# Variants of a minibinder against a bacterial HIT-like protein

Target, a bacterial HIT-like protein: MATIFDKILSGEIPCHRVWEDDEHLAFLDIQPRVPGHTLVIPKRPTDYLFDLDDASTAKLWIATKKVATLLKERLDCGRVCVSVVGWEVRHVHVHLFPTNSIADVGLGPIDQAAVAGLTEMGRRLAP

Starting binder: SVEEELDKVGEKLAKEFKKEIKGKKDLKEVEELFEKYFKKMKKEFKKKAAGLSKQEQIDLAVMELTRIFMRLDSIIEEYMKENGIKN

Predicted starting complex, target first:
Amino acid sequence: MATIFDKILSGEIPCHRVWEDDEHLAFLDIQPRVPGHTLVIPKRPTDYLFDLDDASTAKLWIATKKVATLLKERLDCGRVCVSVVGWEVRHVHVHLFPTNSIADVGLGPIDQAAVAGLTEMGRRLAP
Amino acid sequence: SVEEELDKVGEKLAKEFKKEIKGKKDLKEVEELFEKYFKKMKKEFKKKAAGLSKQEQIDLAVMELTRIFMRLDSIIEEYMKENGIKN
């Protein structure tokens, strides 16, 4: 099933474009968590970030760095924070959040059960 | 306002879509129905937004076309899950 990003890339749904190169597009999120909340996407649709090959992964992060740099300059924010989620839109997209404090990031609460289980989880995941 | 009128159009189209998707059997039929309704919304958008400035049309299209896409997509996800259709 095509995603909304396919419609944006084709031009059927317009966007507020921030930056673009041959393989990537950056545009504003229309449900912004902070002013300037921007998405960076590869133009080739891939569902899961970690299914990208190494070359594509590197290119995406270089593009992300370029966009984050211009956001910081243009918005004069303290730092640009980054996340990749992908549960709602099954096309790789990097969230860039121009922020001035930890509160702007919107981290969820600490999972106290996960804290209590750290030793066991450490054993399970040990090399 | 034009935004309010388009929101009502989107709601009506989503209701019609939800009725018509019943009986669709595979992903291809669902995708064809999606494109039919997305085209209907674009057509209504052009009519109702024609009197706005170019920038106002762009700003409104960003919001309204995204909104309808997400509504139809949500209906599809629910329908396919309920009916065992794989994406």

All structures and outcomes below are computed predictions, not laboratory measurements.

Step 1. F38Y adds a hydroxyl to a ring in binder helix 2 that rests against target K7 and I13. The variant is a far poorer predicted binder than its parent (the best design so far, here the starting one) and is dropped. It has no reliably modelled placement on the target. One possibility is that the hydroxyl lacks room or a polar partner.

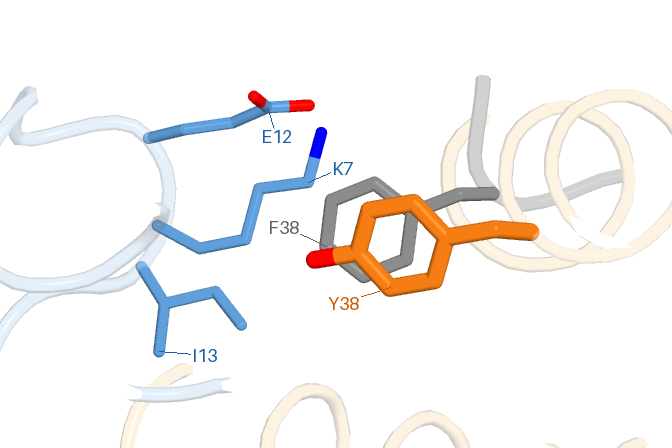
F38Y beside target K7, E12 and I13, with the old side chain in gray, the new one in orange and target residues in blue. Each close-up shows one of several predicted models, with close polar atoms joined by dashes; the discussion ignores those that don't recur across predictions.

Step 2. N87E changes the binder's last residue, which lies in a loop and hydrogen bonds to the backbone of target M1. Predicted binding is essentially unchanged, and the parent stays. The glutamate only grazes M1, suggesting that the hydrogen bond contributes little.

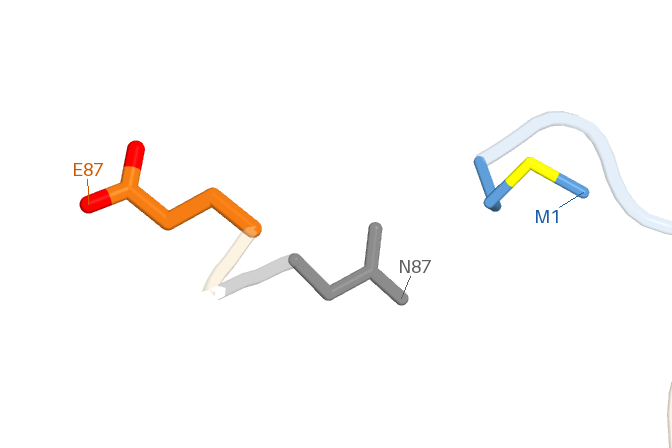
N87E with target M1.

Step 3. In binder helix 3, L65F replaces a leucine that lies against target I13. The variant is expected to bind about as well as the parent and is not kept. The ring reaches both I13 and P14 of the target, so a larger hydrophobic group appears to fit without adding benefit.

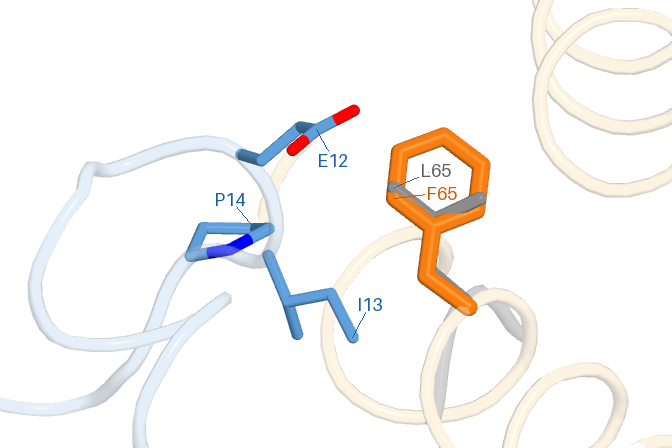
L65F near target E12, I13 and P14.

Step 4. L27P puts proline into binder helix 2, where the leucine just brushes target M1. The prediction hardly moves, and the parent is retained. Proline makes no consistent target contact, but there is probably little to lose here.

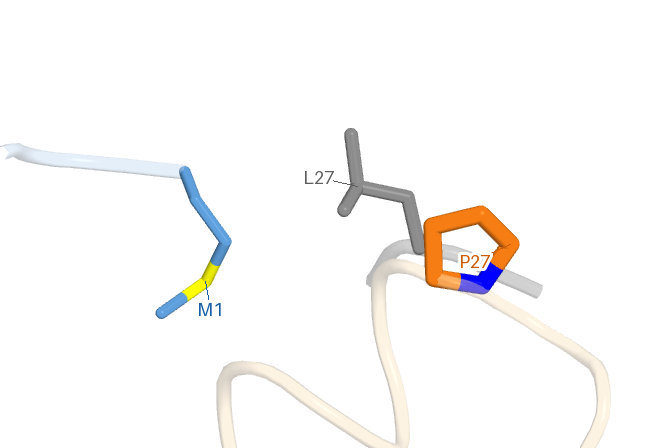
L27P shown with target M1.

Step 5. T66F and F69M both alter binder helix 3, where T66 contacts target I4 and I30, and F69 contacts target T3, I4, K7 and I13. The pair is predicted to weaken binding greatly and is discarded. No dependable binding geometry emerges. A ring at 66 may crowd the interface, or methionine may substitute poorly at 69, but the two effects cannot be separated.

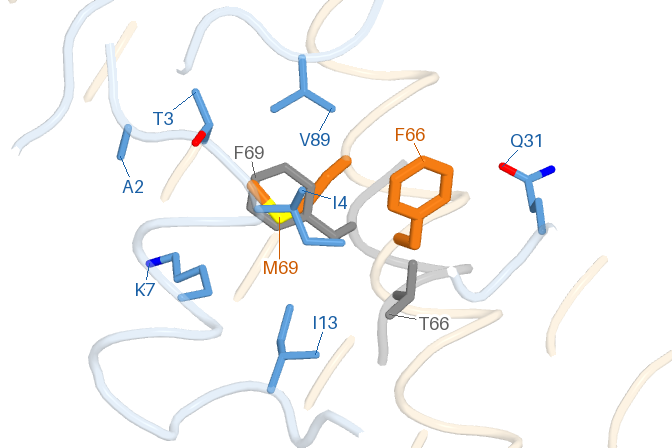
T66F and F69M among target A2, T3, I4, K7, I13, Q31 and V89.

Step 6. E35Q neutralizes a glutamate in binder helix 2 that forms a salt bridge with target K7 and sits near the like-charged target E12. The variant is expected to be a weaker binder, so E35 stays. Glutamine scarcely reaches K7, and binder F38 also loses its packing against that lysine. The salt bridge seems to outweigh any repulsion from E12.

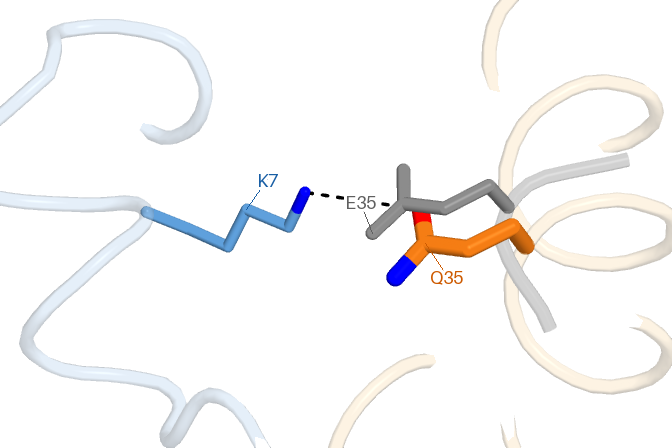
E35Q next to target K7.

Step 7. I58E introduces a negative charge into binder helix 3, replacing an isoleucine in marginal contact with target P14. Predicted binding stays level, and the parent is unchanged. Glutamate touches P14 just as lightly, so neither side chain appears to contribute much.

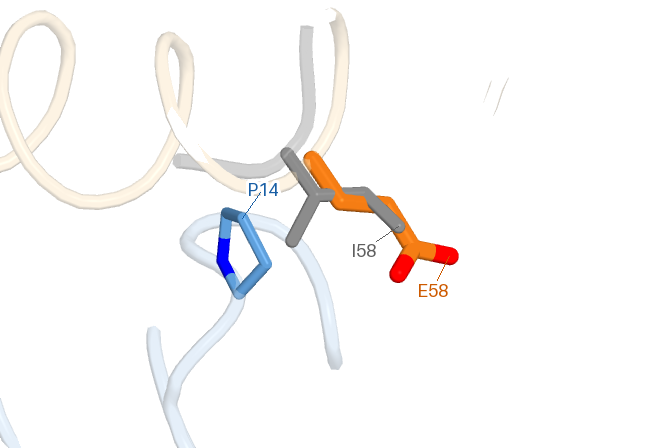
I58E with target P14.

Step 8. E82K reverses the charge of a residue in binder helix 3 that has no persistent target contact. The edit is predicted to be neutral and is left out. Lysine does not engage the target either, as befits a position outside the interface.

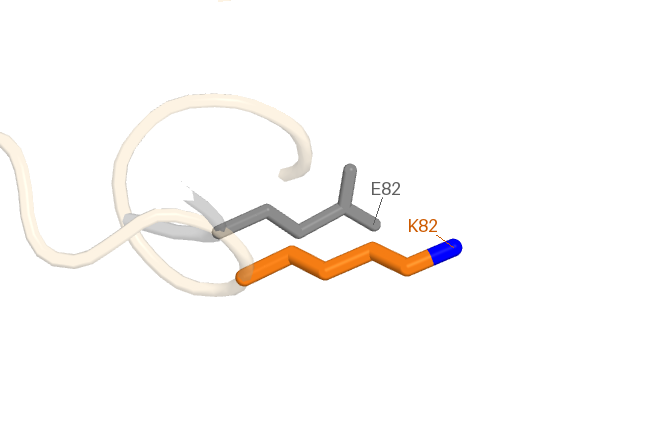
E82K, with no target residue near enough to be drawn.

Step 9. F34S and F69G remove two binder rings: F34 in helix 2 meets target M1, and F69 in helix 3 covers target T3, I4, K7 and I13. The variant is a comparable predicted binder and does not replace the parent. S34 has no lasting target contact, G69 only skims target I4, and binder T66 loses its packing on I4. However, binder F38 now meets target E12, binder D73 hydrogen bonds to the backbone of target I4, and binder E77 forms a salt bridge with target R90. These new contacts may offset the lost packing.

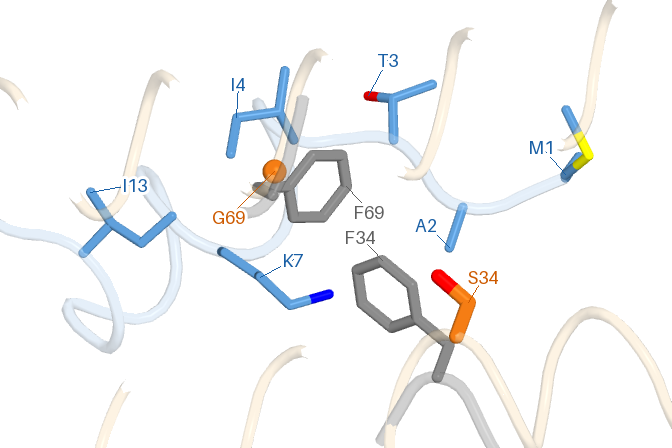
F34S and F69G with target M1, A2, T3, I4, K7 and I13.

Step 10. T66S removes a methyl group from the residue in binder helix 3 that sits against target I4 and I30. The result is a better predicted binder and becomes the parent. Serine makes only light contact with target I4, I13 and I30, so added packing does not explain the gain. A small, unbranched side chain may suit the helix or ease a tight fit, which would also agree with the outcome of the pair containing T66F.

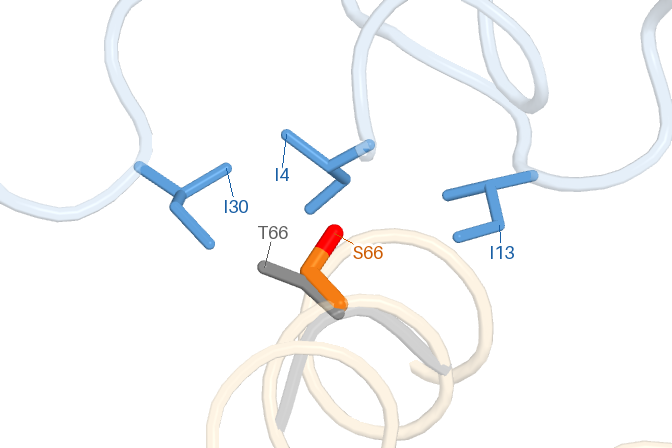
T66S facing target I4, I13 and I30.

Step 11. D59E and A61S modify binder helix 3, where D59 grazes target H16 and A61 rests on target P14. Together they are predicted to weaken binding, and neither is carried forward. E59 has no regular target contact, S61 only brushes P14, and binder L27 and F34 lose their packing against target M1. A polar hydroxyl may suit the proline ring less well than alanine's methyl does, although neither edit is tested alone.

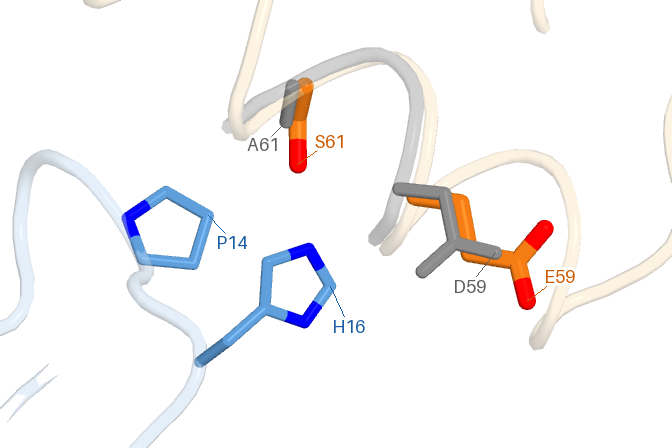
D59E and A61S near target P14 and H16.

Step 12. L65Y places tyrosine in binder helix 3, where leucine contacts target I13. No appreciable change in binding is predicted, so leucine remains. Like phenylalanine before it, tyrosine spans target I13 and P14. The position seems to tolerate large side chains, with leucine already sufficient.

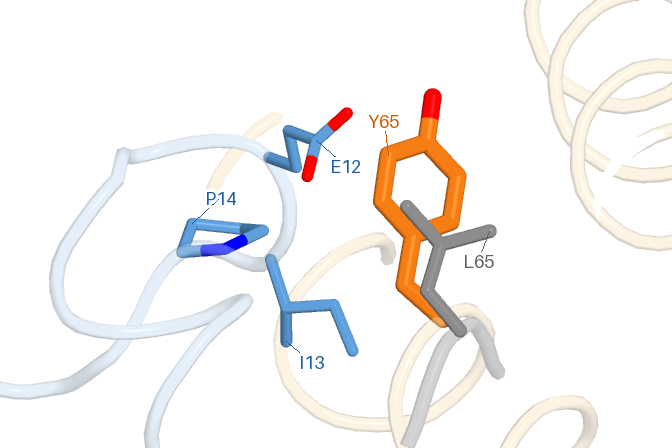
L65Y beside target E12, I13 and P14.

Step 13. I58H exchanges the isoleucine of binder helix 3 that lightly touches target P14. This variant is expected to be a stronger binder and is the new parent. Histidine lies against P14 and hydrogen bonds to the backbone of target C15. Elsewhere, binder E31 gains a hydrogen bond to the backbone of target M1, and binder M70 meets target Q31. The imidazole ring offers both a flat face and hydrogen-bonding nitrogens, which may explain why it helps where glutamate does not.

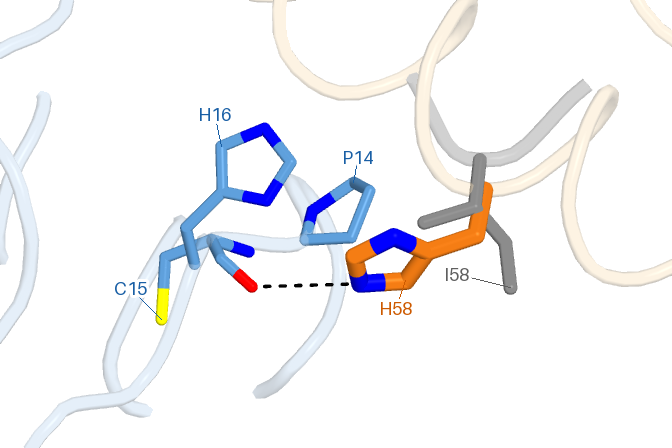
I58H with target P14, C15 and H16.

Step 14. I76A and E77K change neighbours in binder helix 3; I76 just reaches target M1, while E77 has no sustained target contact. The pair is predicted to strengthen binding, and both edits join the parent. Binder A76 and M80 now pack against target M1, and K77 comes into slight contact with target E88. Alanine may let M1 settle closer, and lysine may suit the acidic E88, but neither can be credited separately.

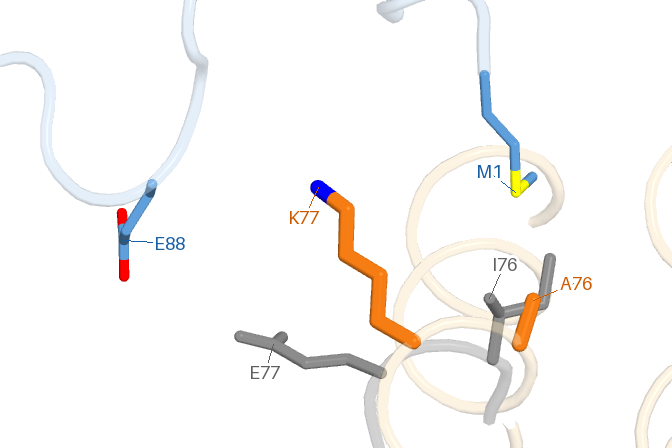
I76A and E77K with target M1 and E88.

Step 15. E35L substitutes a hydrophobic residue for the glutamate in binder helix 2 that pairs with target K7 near target E12. A poorer predicted binder results, and the parent stands. Leucine makes only glancing contact with K7, although binder M70 gains packing on target I4. As with glutamine, loss of the salt bridge is the likely cost.

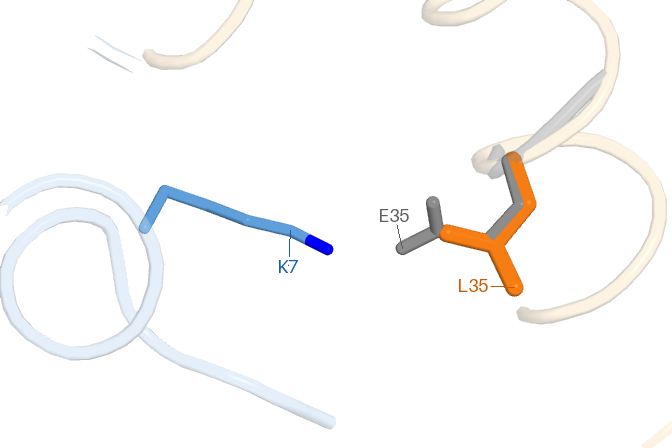
E35L near target K7, with the old binder laid onto the new pose.

Step 16. V62I adds one carbon to a residue in binder helix 3 that lies across target P14, C15 and H16. Binding is expected to be much the same, and valine is kept. Isoleucine touches the same residues, while the hydrogen bond from binder H58 to target C15 disappears. That bond alone may therefore not account for the benefit of histidine.

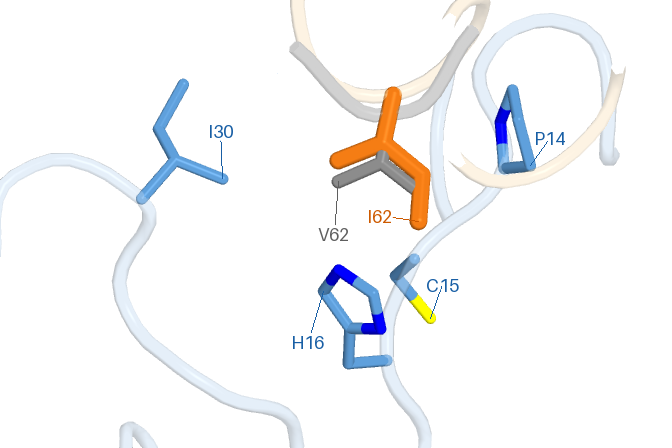
V62I among target P14, C15, H16 and I30.

Step 17. F69L swaps an aromatic side chain for an aliphatic one in binder helix 3, where the ring contacts target T3, I4, K7 and I13. The variant is expected to be a much weaker binder and is set aside. Leucine keeps I4, K7 and I13 but loses T3, and binder M80 no longer packs against target M1. The ring may help hold the target's N-terminal segment in this arrangement. Its importance seems to depend on context, since F69G with F34S is neutral in an earlier parent, where other contacts form.

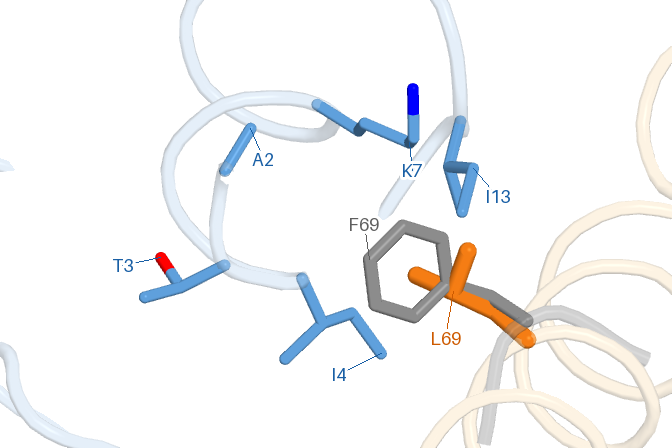
F69L with target A2, T3, I4, K7 and I13.

The best design overall is the parent from step 14, which carries I58H, T66S, I76A and E77K. It is a far better predicted binder than the starting design, and its interface is modelled with confidence.

Final binder: SVEEELDKVGEKLAKEFKKEIKGKKDLKEVEELFEKYFKKMKKEFKKKAAGLSKQEQHDLAVMELSRIFMRLDSIAKEYMKENGIKN

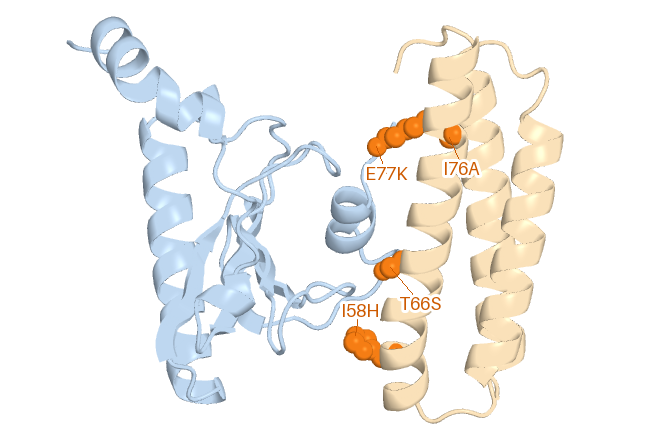
The whole final complex, with the target in pale blue, the binder in pale orange and side chains that differ from the start as orange spheres.

The predictions favor a largely hydrophobic face on binder helices 2 and 3, supported by complementary charges. Binder F38 and F69 both cover target K7 and I13, with F69 extending to T3 and I4. Binder position 35 does best with an acid to pair with target K7, while binder K42, never varied, pairs with target E12.

Along target P14 to H16, the favored binder residues are histidine at 58, alanine at 61 (varied only in a pair) and valine or isoleucine at 62. Binder position 65 accepts leucine or an aromatic ring, and 66 prefers a small serine beside target I30. Target M1 is surrounded by binder L27, E31, F34, A76 and M80, with A76 and K77 favored as a pair.

The changes to avoid, according to the predictions, are glutamine or leucine at binder position 35, tyrosine at 38, leucine at 69, and the combinations T66F with F69M and D59E with A61S.